Antibody variants against a putative transcriptional regulator

The target is a putative transcriptional regulator from unclassified Candidatus Bathyarchaeota.

Target sequence: MIRVIESLLQGLHGPIILWLLRQAPLHGYGLMKELSRLTGRNLGPSIVYPFLHRLEENDLVESIWVRHEGRSRRYYSLTKKGEALLKRIRYLFHNRLSEVLNDFLSEESS

Starting antibody Fv, with the heavy chain (HC) and light chain (LC) each numbered sequentially: VH: QVQLVQSGAEVKKPGASVKVSCKAFGYDFAEHLLHWVRQAPGQGLEWVGWILPIIAKTRYAQKFQGRVTMTRDTSISTAYMELSRLRSDDTAVYYCARWRSIEVKPLDSWGQGTMVTVSS VL: DIQMTQSPSSVSASVGDRVTIACQASQYIVDNLNWYQQRPGKAPQLLIYKASTLQSGVPSRFSGSGSGTDFTLTINSLQPEDFATYYCQQGFDGPFTFGGGTKLEIK

All structures here are model-generated, and the effects on binding are predicted from them rather than measured.

Q: What happens when the starting design takes HC I54→M and LC D93→Q?

A: Computed binding is about the same, so the starting design remains the current lead. In CDR-H2, methionine rests against target V66, H68 and Y75 just as isoleucine does. In CDR-L3, glutamine gives up the aspartate's salt bridge to target R22 and only grazes the surface. Either both substitutions matter little or their effects cancel.

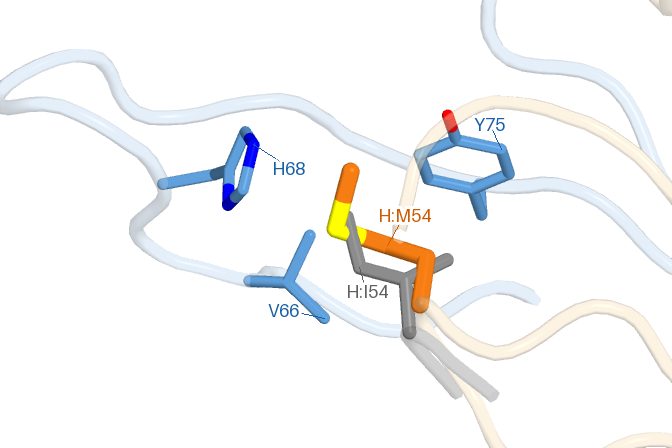
HC I54→M beside target V66, H68 and Y75, with the old side chain in gray, the new one in orange and the target residues in blue. These views use one predicted model apiece and draw its polar contacts as dashes; a bond that most other predictions lack is treated as absent in the text.

Q: How does HC E31→V, in CDR-H1, compare with the current lead?

A: It is predicted to bind about equally and is not kept. Glutamate hydrogen-bonds to target H68 and forms a salt bridge with R73, whereas valine just brushes H68 and Y75. The glutamate also lies near target E69, so repulsion may offset what its bonds contribute.

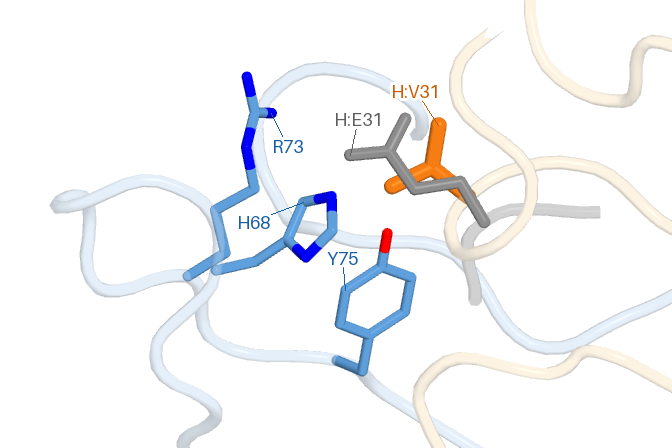
HC E31→V with target H68, R73 and Y75.

Q: What do HC K105→R, LC G94→L and LC F96→Y do together?

A: The variant is predicted to bind better and becomes the current lead. Where glycine hardly reaches target R22, LC L94 packs against R22 and Q23 and makes backbone hydrogen bonds to both. LC 96 only skims target Q23 with either ring, and HC 105, in CDR-H3, has no stable contact before or after. The leucine makes the most visible difference, but the three effects cannot be separated.

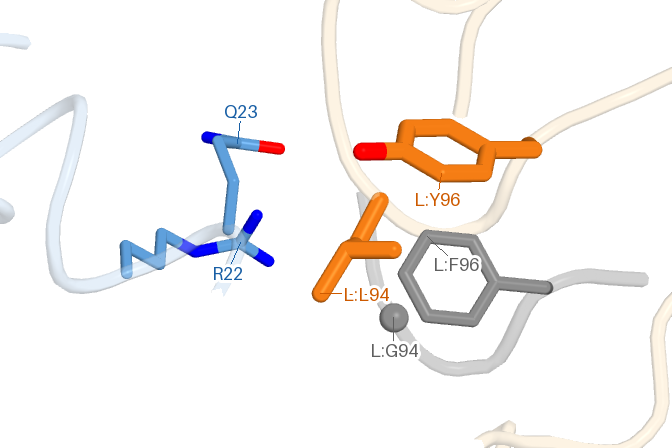
LC G94→L and LC F96→Y near target R22 and Q23.

Q: How does a variant with HC L52→H, HC I54→W and LC D93→W fare?

A: Computed binding goes down sharply. At HC 52, histidine keeps target Y75 but loses the leucine's contact with P25. HC W54 spreads onto target R67 and R73. LC W93 lies against target R22, L86 and R90, at the cost of salt bridges to both arginines and a hydrogen bond to Q23. Nearby hydrogen bonds also rearrange. The added bulk apparently cannot replace the lost packing and charge pairing, though no single substitution can be blamed.

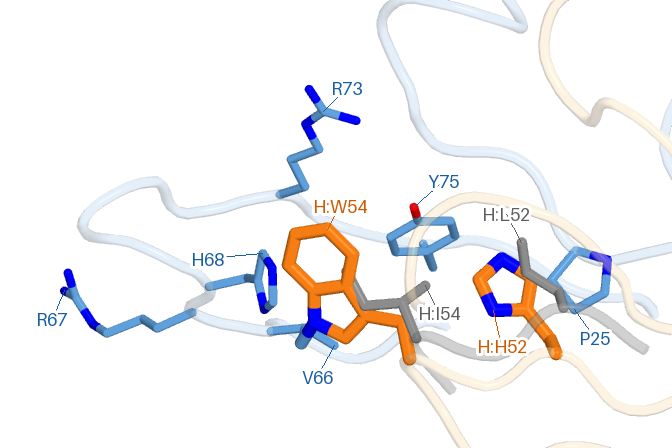
HC I54→W and HC L52→H with target P25, V66, R67, H68, R73 and Y75.

Q: What is the effect of HC R59→N, in CDR-H2?

A: It is favored by the calculation and joins the current lead. Arginine hydrogen-bonds to the backbone of target R22 and pairs with E83, but it also brings its positive charge close to that of R22. Asparagine makes no lasting contact, and elsewhere HC E103 settles against target E34. Relief of the repulsion plausibly outweighs the two lost bonds.

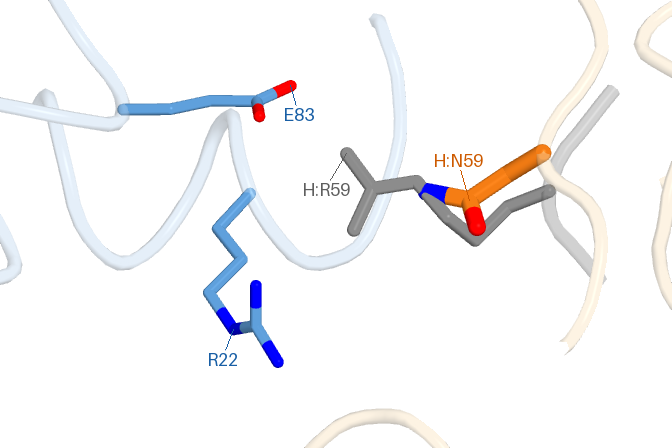
HC R59→N with target R22 and E83.

Q: What follows from combining HC I54→H, HC E103→A and LC L94→I?

A: The combination is predicted to bind worse. HC H54 retains target V66, H68 and Y75 and adds a hydrogen bond to Y75. HC A103 removes a negative charge near target E34, along with the packing there. LC I94 contacts target R22 much as leucine does. The contacts offer no clear explanation, although a polar ring may suit HC 54 less well than isoleucine or methionine.

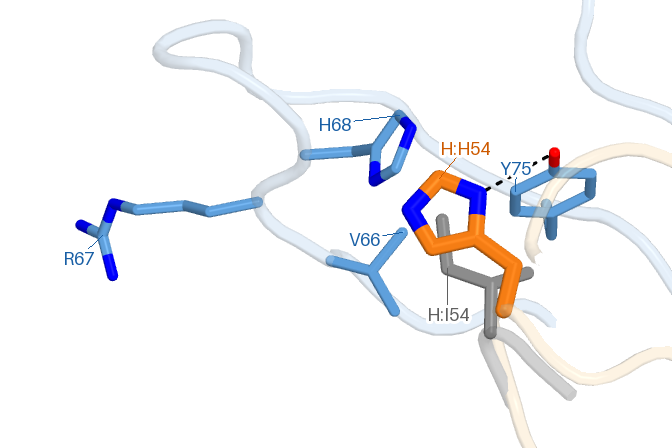
HC I54→H among target V66, R67, H68 and Y75.

Q: What does the charge reversal HC R105→E do?

A: It is predicted to destabilize the complex. Arginine only grazes target W19 and Q23, and glutamate holds no contact at all. The larger losses fall on neighbors in CDR-H3: HC W99 leaves target A24, and HC I102 leaves target L20 and Q23. This suggests that HC 105 acts indirectly, by helping to position the loop.

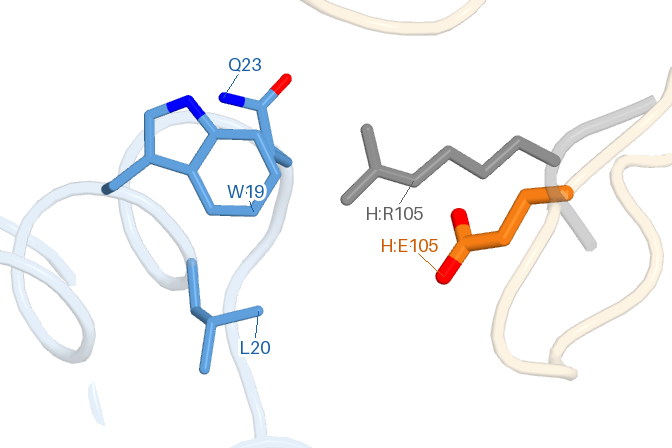
HC R105→E near target W19, L20 and Q23.

Q: How do HC V104→T and LC N32→Y affect the complex?

A: Computed binding goes up, and both substitutions enter the current lead. In CDR-L1, asparagine makes no stable contact, while the longer tyrosine reaches target R37 with a hydrogen bond. HC 104 stays off the target in both forms, and LC L94 stops packing against target R22. The new hydrogen bond is a plausible contributor, but neither substitution is tested alone.

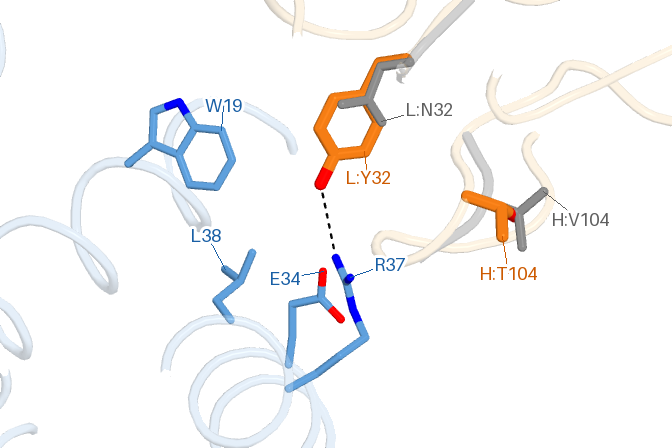
LC N32→Y and HC V104→T with target W19, E34, R37 and L38.

Q: What is the result of HC R105→F, LC Y32→F and LC F92→R?

A: This variant is predicted to bind far worse. Lacking the hydroxyl, LC F32 loses the bond to target R37 and leans on W19 instead. LC R92 gains a backbone hydrogen bond to target Q23, but abandons W19 and puts a positive charge near R90. HC F105 loses the arginine's faint contacts, and HC I102 again slips off target L20 and Q23. Any of these losses could contribute.

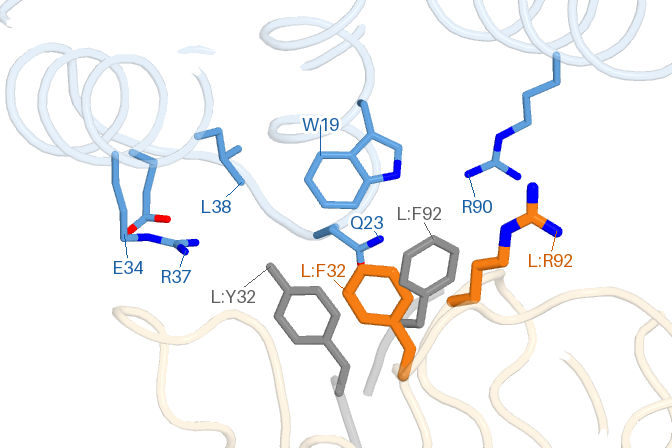
LC F92→R and LC Y32→F with target W19, Q23, E34, R37, L38 and R90.

Q: How does LC D31→N compare with the current lead?

A: The calculation finds little difference, and the substitution is not carried forward. Neither side chain engages the target from this CDR-L1 position, which probably explains why the charge is dispensable.

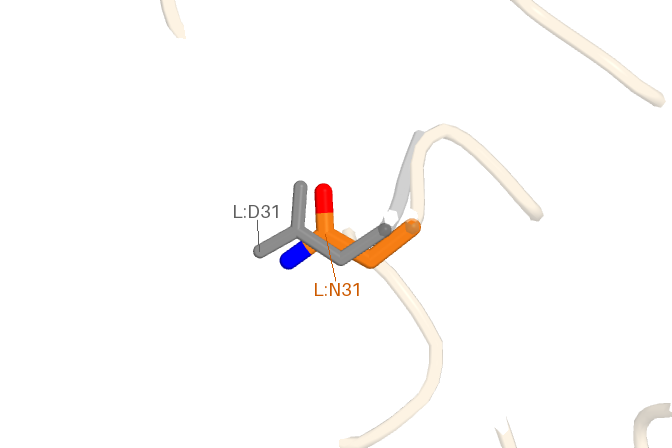
LC D31→N, with no target residue close enough to be drawn.

Q: What happens with HC E31→L, HC E103→M and HC R105→K?

A: The set is computed to be unfavorable. HC L31 packs against target H68 and R73 but cannot form the salt bridge. HC M103 replaces a like-charge approach to target E34 with packing, and HC K105, like arginine, makes only glancing contact. Because valine at HC 31 sheds the same salt bridge with no clear penalty, that loss is a doubtful explanation, and the cause remains open.

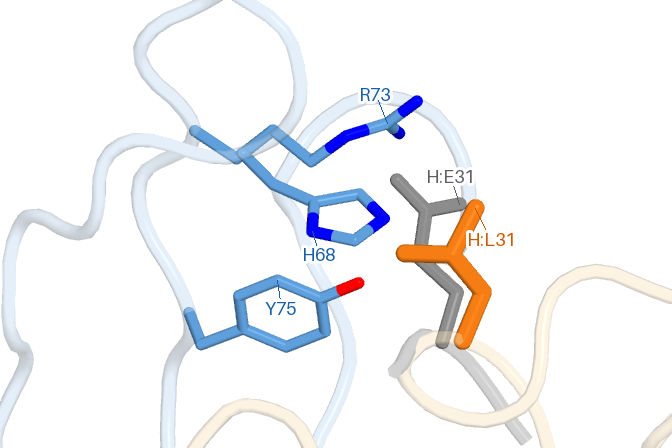
HC E31→L beside target H68, R73 and Y75.

Q: How do HC E31→T, HC I54→V and HC R105→L fare together?

A: They are strongly disfavored by the calculation. HC T31 keeps target H68 but loses the salt bridge to R73. The shorter HC V54 reaches only target V66, letting go of H68 and Y75, and HC I55 loses Y75 too. HC L105 makes no stable contact, and HC I102 parts from target L20 and Q23. Thinner packing in two loops at once may account for the size of the drop.

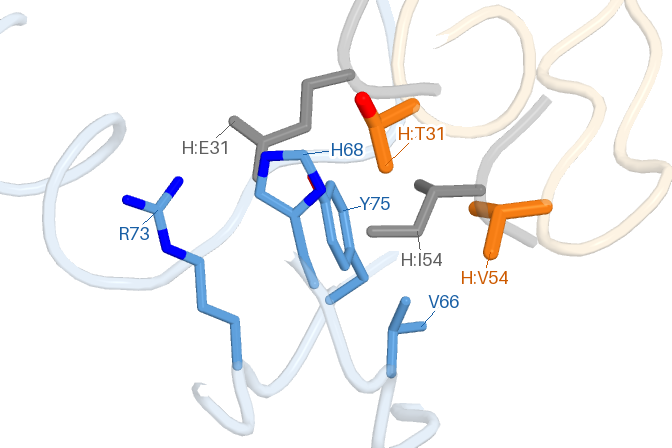
HC I54→V and HC E31→T with target V66, H68, R73 and Y75.

Q: What is the effect of LC K50→A, in CDR-L2?

A: Computed binding goes down. Lysine sits near the like charge of target R37 and alanine makes no contact, so the local change does not explain the result. The cost may be indirect, since HC I102 loses target L20 and Q23, even as HC W50 and HC R105 gain contacts.

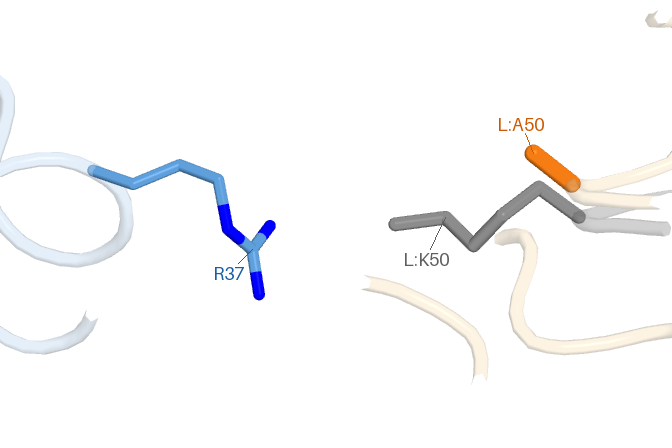
LC K50→A near target R37.

Q: What does LC F92→V do?

A: The variant is predicted to bind worse. Valine still touches target W19 and adds a backbone hydrogen bond to Q23. Farther away, HC I55 and HC W99 lose packing, and HC K57 loses its salt bridge to target E62. A broad aromatic ring probably fits the tryptophan better than valine or arginine does, and may help seat the whole antibody.

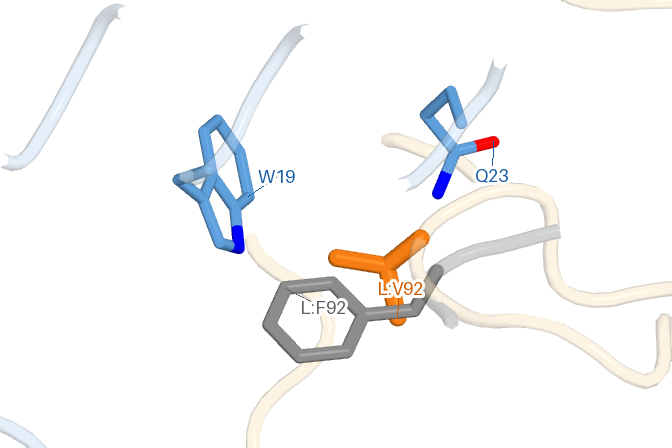
LC F92→V with target W19 and Q23.

Q: How does HC S101→Y, in CDR-H3, affect the complex?

A: It is predicted to destabilize it. Serine has no lasting contact, while tyrosine lies against target L26 and E34. However, the adjacent HC I102 loses target L20, Q23 and L26. The large ring seems to gain its contacts by displacing a more useful neighbor.

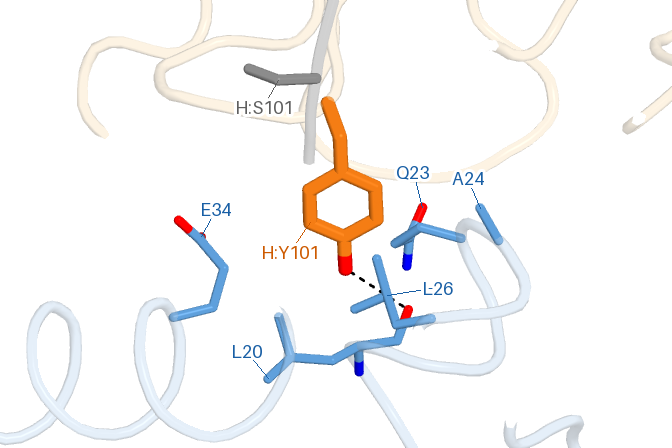
HC S101→Y with target L20, Q23, A24, L26 and E34.

Q: What comes of pairing LC V30→S with LC Y96→W?

A: Computed binding is essentially unchanged, and the current lead stands. LC 30 stays clear of the target either way. Tryptophan packs against target Q23, which tyrosine only skims, and LC L94 regains contacts with target R22 and Q23. These extra contacts bring no clear predicted benefit.

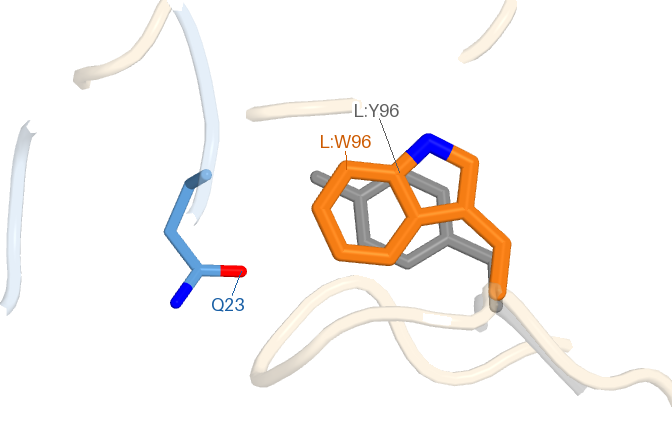
LC Y96→W beside target Q23.

The best design overall carries HC R59→N, HC V104→T and HC K105→R together with LC N32→Y, LC G94→L and LC F96→Y. It is predicted to bind far better than the starting design, and its interface is modelled with confidence.

Final sequence: VH: QVQLVQSGAEVKKPGASVKVSCKAFGYDFAEHLLHWVRQAPGQGLEWVGWILPIIAKTNYAQKFQGRVTMTRDTSISTAYMELSRLRSDDTAVYYCARWRSIETRPLDSWGQGTMVTVSS VL: DIQMTQSPSSVSASVGDRVTIACQASQYIVDYLNWYQQRPGKAPQLLIYKASTLQSGVPSRFSGSGSGTDFTLTINSLQPEDFATYYCQQGFDLPYTFGGGTKLEIK

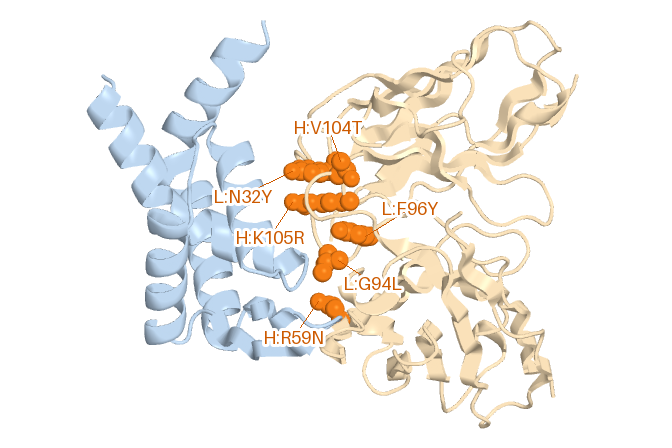
The whole final complex, with the target in pale blue, the binder in pale orange and the side chains that differ from the start as orange spheres.

Against this target, the predictions favor a hydrophobic center supplied by the heavy chain. HC W50, L52, I54 and I55 together cover target P25 and the strand residues I64, V66, H68 and Y75. HC 54 appears to suit a medium-sized nonpolar side chain such as isoleucine or methionine, though it is only varied alongside other positions. In CDR-H3, HC I102 lies across target L20, Q23, L26 and E34, and its loss of contact recurs in disfavored variants. A small residue at HC 101 and arginine at HC 105 seem to support it.

On the light chain, the predictions favor an aromatic ring at LC 92 against target W19. The best design also places aspartate at LC 93 to pair with target R22 and R90, leucine at LC 94 against target Q23, and tyrosine at LC 32 to bond with target R37, although the evidence for these three comes from combined substitutions.

The calculation prefers neutral asparagine to arginine at HC 59, near target R22, yet prefers lysine to alanine at LC 50, so each like-charge pair needs its own test. It argues against an acid at HC 105, a bulky ring at HC 101 and a small side chain at LC 92, and more generally against gaining new contacts at the expense of the existing hydrophobic packing.